Tuning a nanobody against a PRD domain-containing protein

The target is a PRD domain-containing protein from Bacillaceae, possibly just one domain of it: MTTIKERLDILKAGDVISSEASTIAEQAVQRLSSQTQKPLPQNKVEMFVTHLASALTRISRRNSIDAPPGELISEIEKSDLLQVAKREISWIQSNWAEEIPQSEIAFLKIHYVSIFQEIKKEEI

The starting nanobody, numbered sequentially along its chain: QLQLVESGGGLVQAGGSMRLSCAASGTISHYEVGWHRQAPGKQRELVAKILLGKAYYDDSVKGRFTISRDNTKNTVYLQMNSLKVEDTAVYYCAAIDFLYGFREYWGQGTQVTVSS

Predicted complex (target, then binder):
């Protein structure tokens, strides 16, 4: 339970992420929790929250990263879970002052689709 | 591509100690590194992990095992004390890029056998 908050606090203390990015990342995890009664996949959520907070911090510092491999992007764009991933990314964008680059959106799609796939698998 | 090589495993009597090493082929400072183990017929389970100098342990090893990292040698250690027969397993090192969050690298494993 305290692992996500403690993780973000470690990253803030190490100057890896900003306080603003940490706040949004924690809220994004809370939104995931509200969508299921089952425990979230802890390892995937830890990687997601770390990546999101780092990405938002990069964006505010005008740093860029390379997009994921094109084959992986193509696979994710075919997923039946893409629309729920896009909904969550839209929420992040409406709560962040800077525009999120497509390279970062692609990584967020990968994370969200992976998490939602695991939640769906557990519900069946 | 990061390569991980585990070493230091072998046979040890219950109550004994052993140190495992995980040597990385490159810089690991922005990775979360962990030790996992898999006993015969069981699923692989997390034993310990370290993020920016903060260590986390499974309850079954807390107080007996210590994870540490030497970034100048790109190496992560697992000091195992008060070993029990139940600790017998193949131990794997894993590294996950905590900045980007979806690339995982795994070693090939090292056998630890604890005899009674």
């Amino acid at each position: 339970m305290t692992t996500i908050k403690e993780r973000l606090d470690i990253l803030k203390a190490g100057d890896v992420i900003s306080s603003e990015a940490s706040t949004i990342a924690e809220q994004a995890v809370q939104r995931l929790s509200s969508q299921t009664q089952k425990p979230l996949p802890q390892n995937k959520v830890e990687m997601f929250v770390t990546h999101l907070a780092s990405a938002l911090t990069r964006i505010s510092r005008r740093n860029s990263i390379d997009a994921p491999p094109g084959e992986l992007i193509s696979e994710i764009e075919k997923s039946d879970l893409l629309q729920v991933a896009k909904r969550e990314i839209s929420w992040i964008q409406s709560n962040w002052a800077e525009e999120i680059p497509q390279s970062e959106i692609a990584f967020l799609k990968i994370h969200y689709v992976s998490i939602f796939q695991e939640i769906k698998k557990e519900e069946i | 591509q990061l390569q991980l090589v585990e070493s230091g495993g072998g046979l040890v009597q219950a109550g004994g100690s052993m140190r495992l090493s995980c040597a990385a082929s490159g810089t690991i400072s922005h990775y979360e590194v962990g030790w996992h183990r898999q006993a015969p017929g069981k699923q692989r389970e997390l034993v310990a992990k370290i993020l920016l100098g903060k260590a986390y342990y499974d309850d079954s090893v807390k107080g007996r095992f210590t994870i540490s990292r030497d970034n100048t040698k790109n190496t992560v250690y697992l000091q195992m004390n008060s070993l029990k027969v139940e600790d017998t397993a193949v131990y794997y090192c894993a590294a996950i890029d905590f900045l980007y969050g979806f690339r995982e690298y795994w070693g090939q494993g090292t056998q630890v056998t604890v005899s009674s």

Every structure and effect described here is a computational prediction, not a measurement.

What happens when the nanobody takes Leu51Asp and Phe98Thr? Leu51, in CDR2, rests against the target's Arg7, while Phe98, in CDR3, covers target residues Leu11, Val16 and Thr50.

Result: Predicted affinity falls, and no reliable pose emerges. Making two hydrophobic contact residues polar probably costs packing. The starting design remains the current lead.

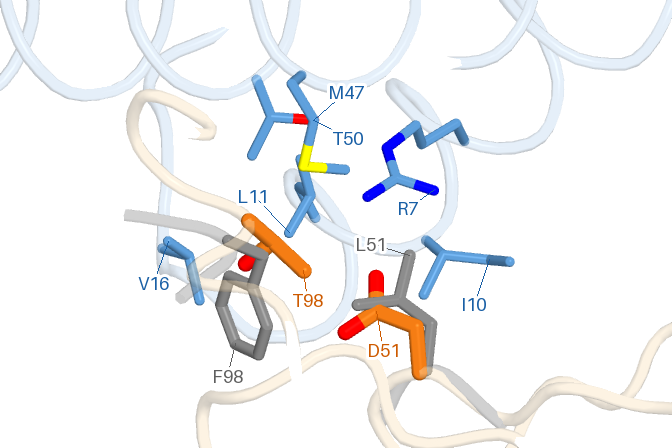
Leu51Asp and Phe98Thr laid onto the earlier pose, with old side chains gray, new ones orange and target residues, including Arg7, Leu11 and Thr50, blue. In every panel, a dashed line is a polar contact in that particular model; the description keeps to bonds found in a majority of the models.

How do the conservative CDR2 swaps Leu51Ile and Lys54Arg fare? Leu51 touches the target's Arg7, and Lys54 lies against its Ile10.

Result: The variant underperforms in silico. Its placement is uncertain, so contacts cannot explain the loss.

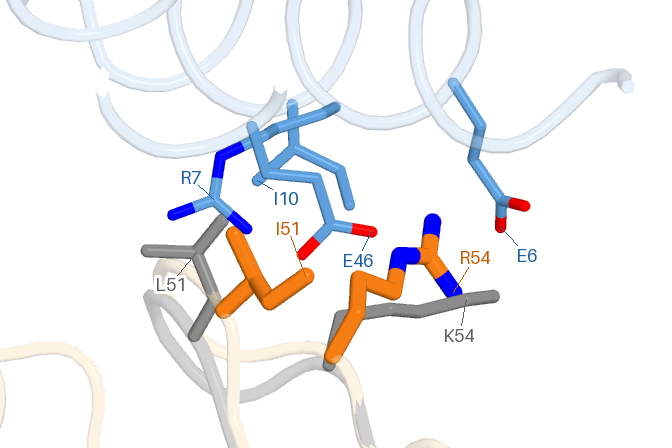
Leu51Ile and Lys54Arg laid onto the earlier pose, near target Glu6, Arg7 and Ile10.

What about removing two charges with Glu32Gln and Lys54Leu? Glu32, in CDR1, forms a salt bridge with target Arg7, and Lys54 meets target Ile10.

Result: The calculation disfavors the pair and finds no dependable pose. Neutral glutamine cannot keep the salt bridge, which may be part of the cost.

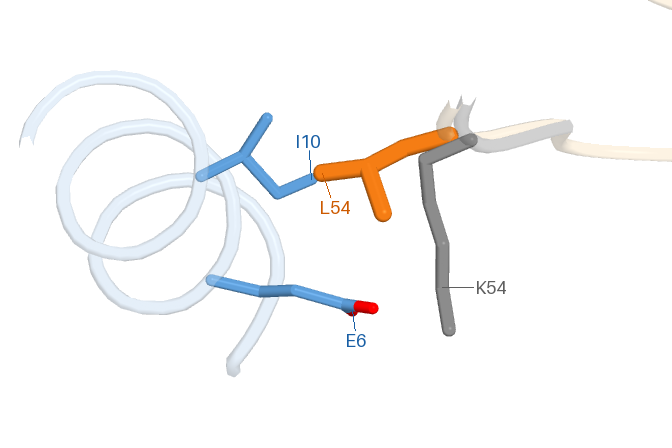
Lys54Leu laid onto the earlier pose, beside target Glu6 and Ile10.

What does Tyr56Asp do? This CDR2 tyrosine leans on the target's Ile10.

Result: Predicted affinity rises, and the variant becomes the current lead. Asp56 contacts the target's Met1 and Thr2, hydrogen bonding to both the backbone and side chain of Thr2. A compact hydrogen bond acceptor seems to suit the start of the target chain, gaining more than the ring gained from packing.

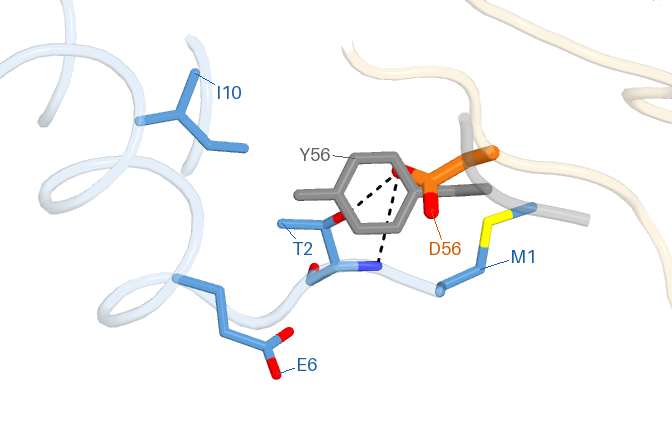
Tyr56Asp with target Met1, Thr2, Glu6 and Ile10.

How does CDR3 respond to Ile96Val and Tyr100Pro? Ile96 touches target Met47, while Tyr100 sits against target Ile65 and hydrogen bonds through its backbone to target His51.

Result: The swaps are predicted to diminish binding sharply, and the pose is unresolved. Proline lacks a backbone NH and restricts loop shape, making it a plausible cause, though the smaller valine may contribute.

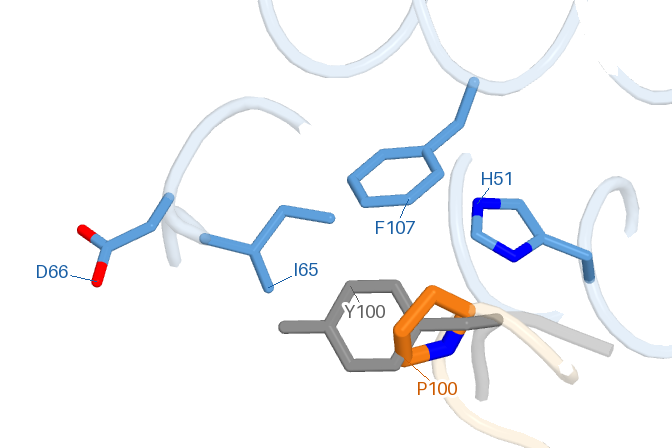
Tyr100Pro with target His51, Ile65, Asp66 and Phe107.

What if Lys49Asp reverses a CDR2 charge? Lys49 forms a salt bridge with the target's Glu46 but also sits near its positively charged Arg7.

Result: Predicted affinity falls steeply, with no trustworthy pose. Aspartate would turn attraction to target Glu46 into repulsion, which apparently outweighs any relief near Arg7.

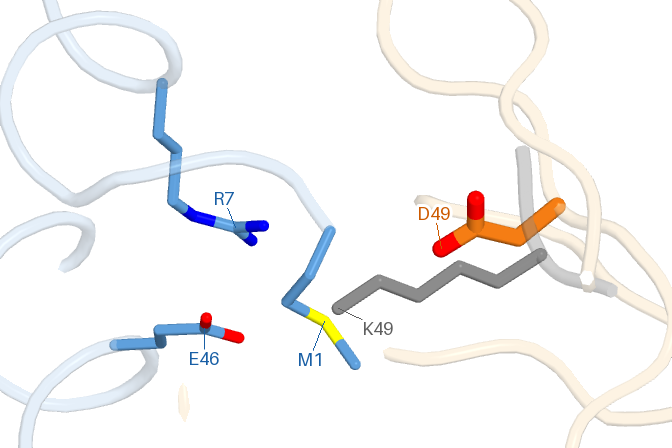
Lys49Asp with target Met1, Arg7 and Glu46.

What comes of Phe102Val in CDR3? The phenylalanine contacts the target's Leu72, Phe107, Ile110 and His111.

Result: Predicted affinity is essentially unchanged, and the current lead keeps Phe102. Valine retains target Phe107 and His111 but lets go of Leu72 and Ile110, suggesting that the ring's extra reach brings little net benefit.

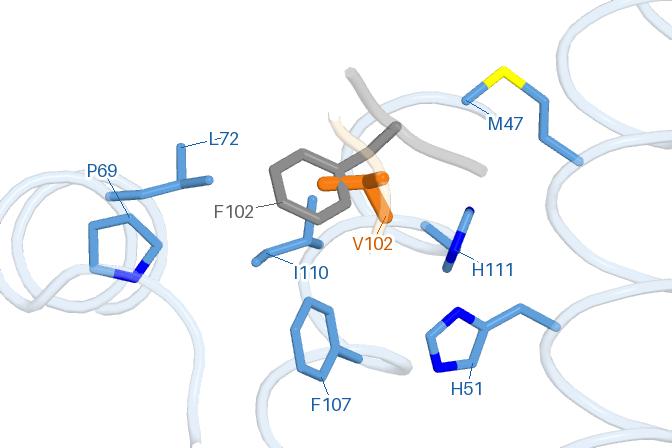
Phe102Val with target Leu72, Phe107, Ile110 and His111.

And Phe102Leu together with Leu99Asp? Phe102 occupies the patch around target Phe107, while Leu99, also in CDR3, only grazes target His51, Ser54 and Arg58.

Result: This variant outperforms the current lead in silico, and both swaps carry forward. Asp99 forms a salt bridge with target Arg58, contacts Ile65, and hydrogen bonds to Ser54 and, through its own backbone, His51. Leu102 holds target Phe107, Ile110 and His111. In CDR2, Leu51 picks up target Ile10 and Leu52 target Val16. The new charge pair is an appealing explanation, but either swap could be responsible.

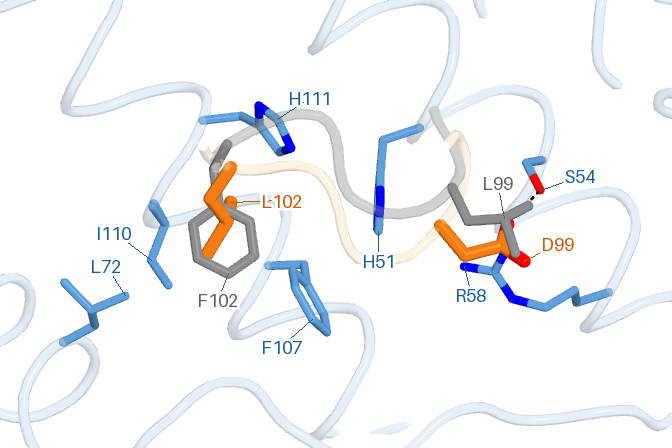
Leu99Asp and Phe102Leu with target Ser54, Arg58, Phe107 and His111.

What is the effect of Leu51Phe alone? Leu51 now nestles among the target's Arg7, Ile10 and Leu11.

Result: The swap is strongly disfavored by the calculation, which cannot settle on a pose. Both residues are hydrophobic, so shape is the likely problem: a rigid ring may not fit against this helix.

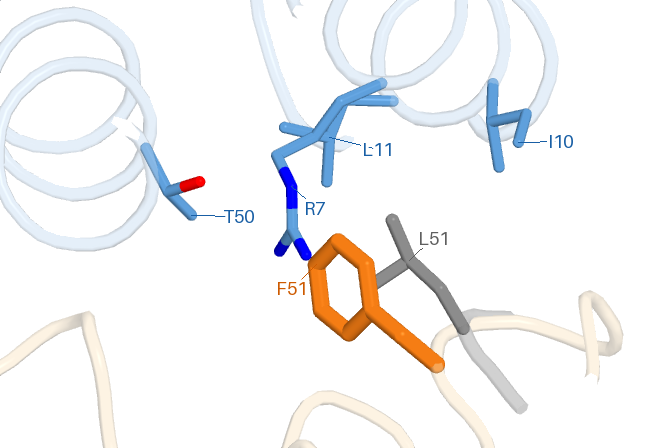
Leu51Phe with target Arg7, Ile10, Leu11 and Thr50.

Does His30Asn make a difference? This CDR1 histidine has no consistent contact with the target.

Result: Predicted affinity falls. Asn30 finds no steady partner either, and the binder's Asp56 adds packing against target Thr2. The contacts do not explain the decline.

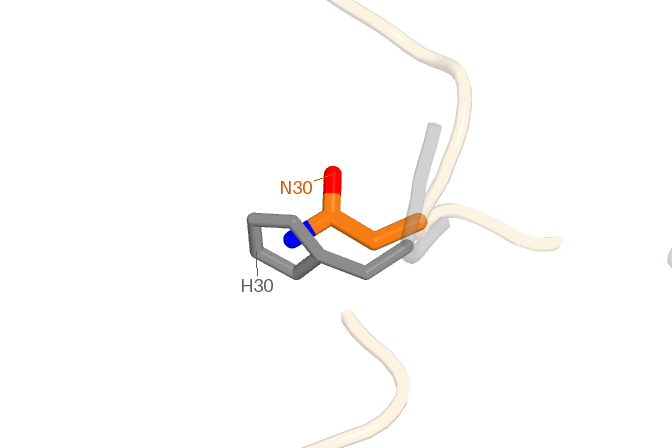
His30Asn, with no target residue close enough to be drawn.

What follows from Glu32Asp and Asp56Trp? Glu32 pairs with target Arg7 near the like-charged Glu46, and Asp56 engages target Met1 and Thr2.

Result: The variant underperforms badly in silico and has no reliable placement. The shorter acid may struggle to reach its partner, and tryptophan cannot accept hydrogen bonds as aspartate does.

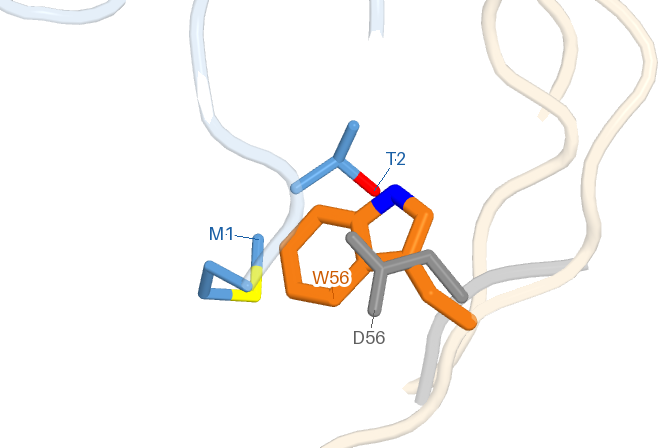
Asp56Trp laid onto the earlier pose, beside target Met1 and Thr2.

How about Leu51Ile with Leu52Tyr? Both CDR2 leucines touch target Ile10 and Leu11, with Leu51 also reaching target Arg7 and Leu52 target Val16.

Result: Predicted affinity falls a long way, leaving the pose uncertain. Every variant replacing Leu51 has lost ground, which hints that leucine's shape matters, although the bulky tyrosine could also be to blame here.

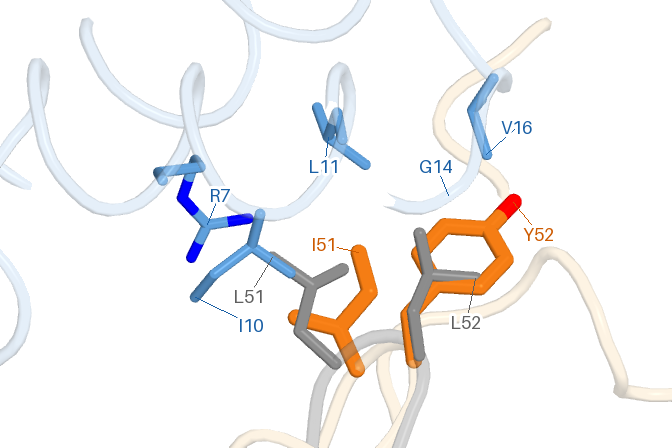
Leu51Ile and Leu52Tyr with target Ile10, Leu11, Gly14 and Val16.

What if Phe98Leu and Tyr100Thr replace two CDR3 aromatics? Phe98 lies on target Leu11, Val16 and Thr50. Tyr100 contacts target Ile65, Asp66 and Phe107, and hydrogen bonds to the Asp66 backbone.

Result: The pair is predicted to boost binding greatly, giving a new current lead. Leu98 keeps target Thr50, Thr100 keeps target Phe107, and their backbones hydrogen bond to target Ser54 and His111, respectively. The binder's Asp99 gives up its bonds to target His51 and Ser54. Smaller side chains may let the loop backbone settle against the helices, though neither swap can be credited alone.

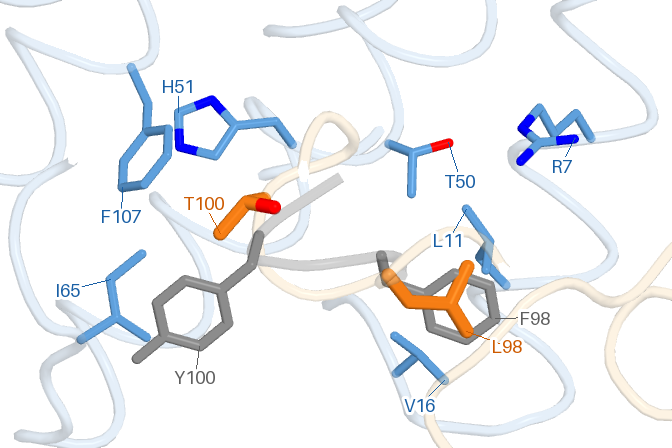
Phe98Leu and Tyr100Thr with target Leu11, Val16, Thr50, Ile65 and Phe107.

What does Leu102Phe, restoring the original residue, do in this altered loop? Leu102 sits against the target's Phe107, Ile110 and His111.

Result: Predicted affinity falls sharply. The ring contacts target His51 and Phe107, the binder's Asp99 loses its salt bridge, and its Leu51 and Leu52 each shed some packing. The larger residue appears to shift the wider interface.

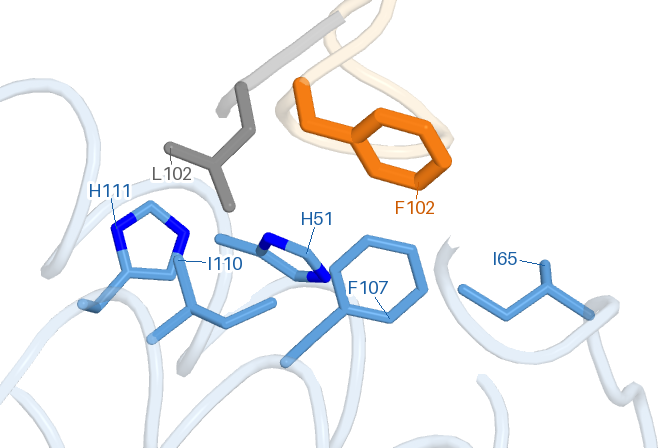
Leu102Phe with target His51, Phe107, Ile110 and His111.

How do Asp56Gly and Thr100Ile fare? Asp56 touches target Met1 and hydrogen bonds to Thr2, while Thr100 engages target Phe107 and His111.

Result: The calculation heavily disfavors them. Gly56 merely brushes target Met1. Ile100 preserves threonine's contacts, and both it and Asp99 add backbone bonds to target His51. The lost bonds to target Thr2 therefore look like the likelier cause.

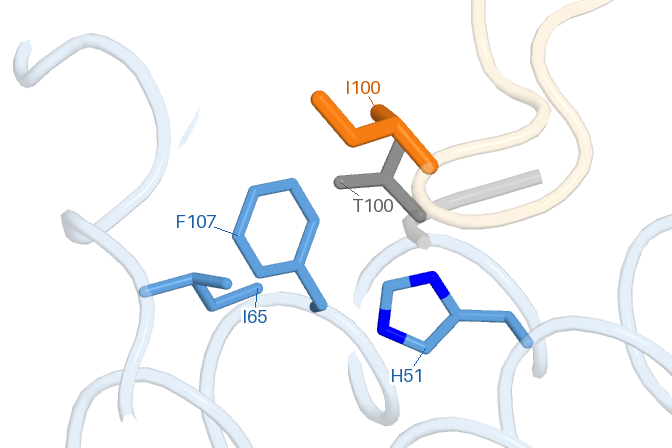
Thr100Ile with target His51, Ile65 and Phe107.

What about Lys54Arg with Leu98Tyr? Lys54 rests on target Ile10, while Leu98 touches target Thr50 and bonds through its backbone to target Ser54.

Result: A large fall in predicted affinity follows, even though Arg54 keeps its packing and adds a salt bridge to target Glu6. Tyr98 retains target Thr50 but loses the backbone bond, and the binder's Leu52, Asp99 and Leu102 also lose contacts. A ring at position 98 may unseat the loop, though Arg54 has also appeared in an earlier losing pair.

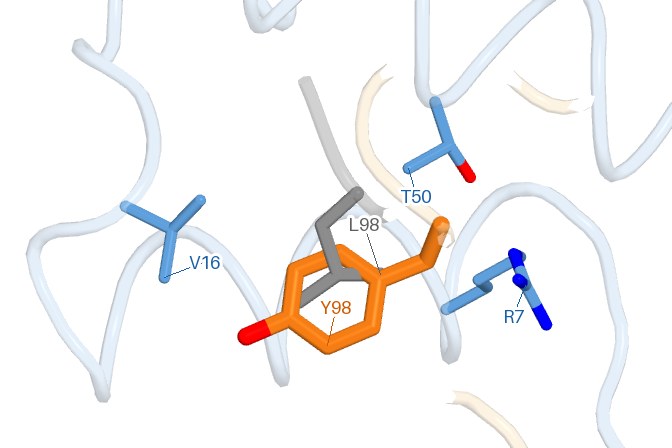
Leu98Tyr with target Arg7, Val16 and Thr50.

What happens when Leu102Gly removes the side chain that meets target Phe107, Ile110 and His111?

Result: The swap is predicted to diminish binding severely. Gly102 only skims target Met47, while the binder's Ile96 loses that residue and its Leu98 trades target Thr50 for Leu11. Leu102 probably helps position the rest of CDR3.

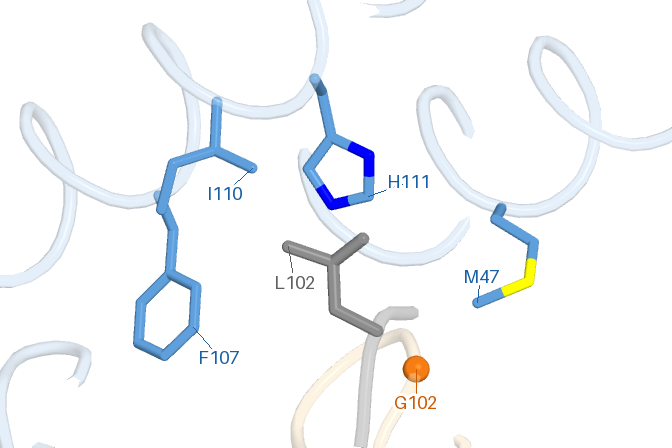
Leu102Gly with target Met47, Phe107, Ile110 and His111.

How do Lys49Trp and Leu102Met compare with the current lead? Lys49 pairs with target Glu46, and Leu102 covers target Phe107, Ile110 and His111.

Result: The variant underperforms in silico. Trp49 hardly reaches target Thr2, Met102 holds target Phe107 and Ile110 without His111, and the binder's Ile96 slips off target Met47. The missing salt bridge and thinner packing could both contribute.

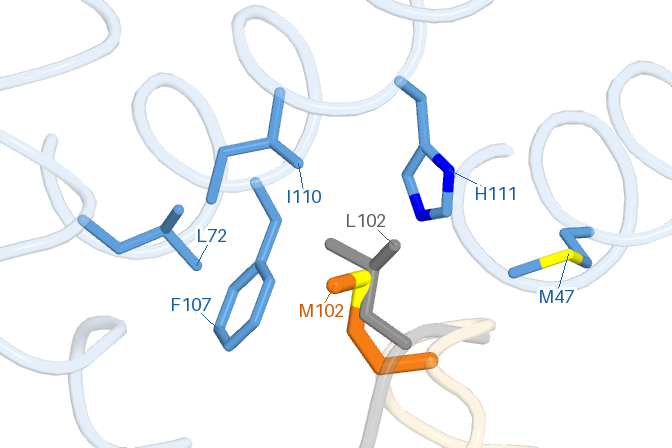
Leu102Met with target Met47, Phe107, Ile110 and His111.

What do Ile96Ala and Leu102Asn bring? Ile96 contacts target Met47, and Leu102 the patch around target Phe107.

Result: Predicted affinity falls steeply. Ala96 has no stable contact, Asn102 just grazes target Met47 and His51, and the binder's Thr100 loses its hold on target Phe107 and His111. Very small or polar residues seem unable to anchor the loop on this largely hydrophobic surface.

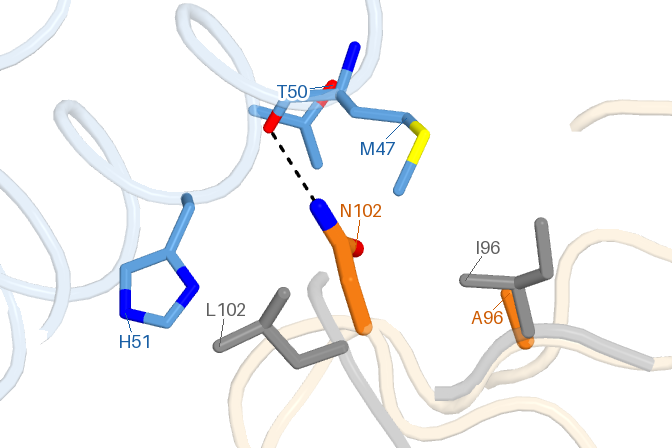
Ile96Ala and Leu102Asn near target Met47, Thr50 and His51, with the old binder laid onto the new pose.

The best design overall carries Tyr56Asp, Phe98Leu, Leu99Asp, Tyr100Thr and Phe102Leu, and it far outperforms the start in silico, with a confidently predicted interface.

Its sequence is: QLQLVESGGGLVQAGGSMRLSCAASGTISHYEVGWHRQAPGKQRELVAKILLGKADYDDSVKGRFTISRDNTKNTVYLQMNSLKVEDTAVYYCAAIDLDTGLREYWGQGTQVTVSS

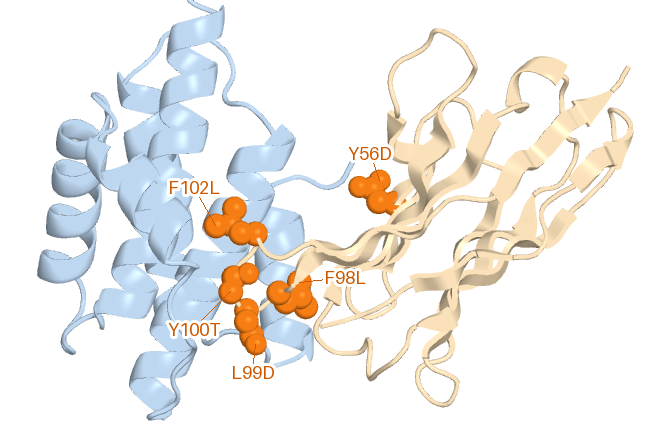
The whole final complex, with the target pale blue, the binder pale orange and side chains that differ from the start as orange spheres.

What does this target want from a binder? In CDR1 and CDR2, the predictions favor matched charges, with Glu32 facing target Arg7 and Lys49 facing target Glu46. They also favor leucines at 51 and 52 against target Ile10 and Leu11, and a small acceptor, Asp56, at target Thr2. Single swaps support the choices at 49, 51 and 56, while the others rest on paired swaps.

In CDR3, the predictions favor moderately sized side chains: Ile96 on target Met47, Leu98 on target Thr50, an acidic Asp99 at target Arg58, and Thr100 on target Phe107, with the loop backbone supplying hydrogen bonds. These too were tested only in pairs. Position 102 appears to need a medium hydrophobic residue against target Phe107, Ile110 and His111, with leucine preferred over both phenylalanine and glycine in the final loop.

The calculations argue against reversing the binder's charge at 49, placing a ring at 51, or stripping the side chain at 102, and less directly against proline at 100 and aromatics at 98. Even His30, with no steady contact, is predicted to do better than asparagine in its place.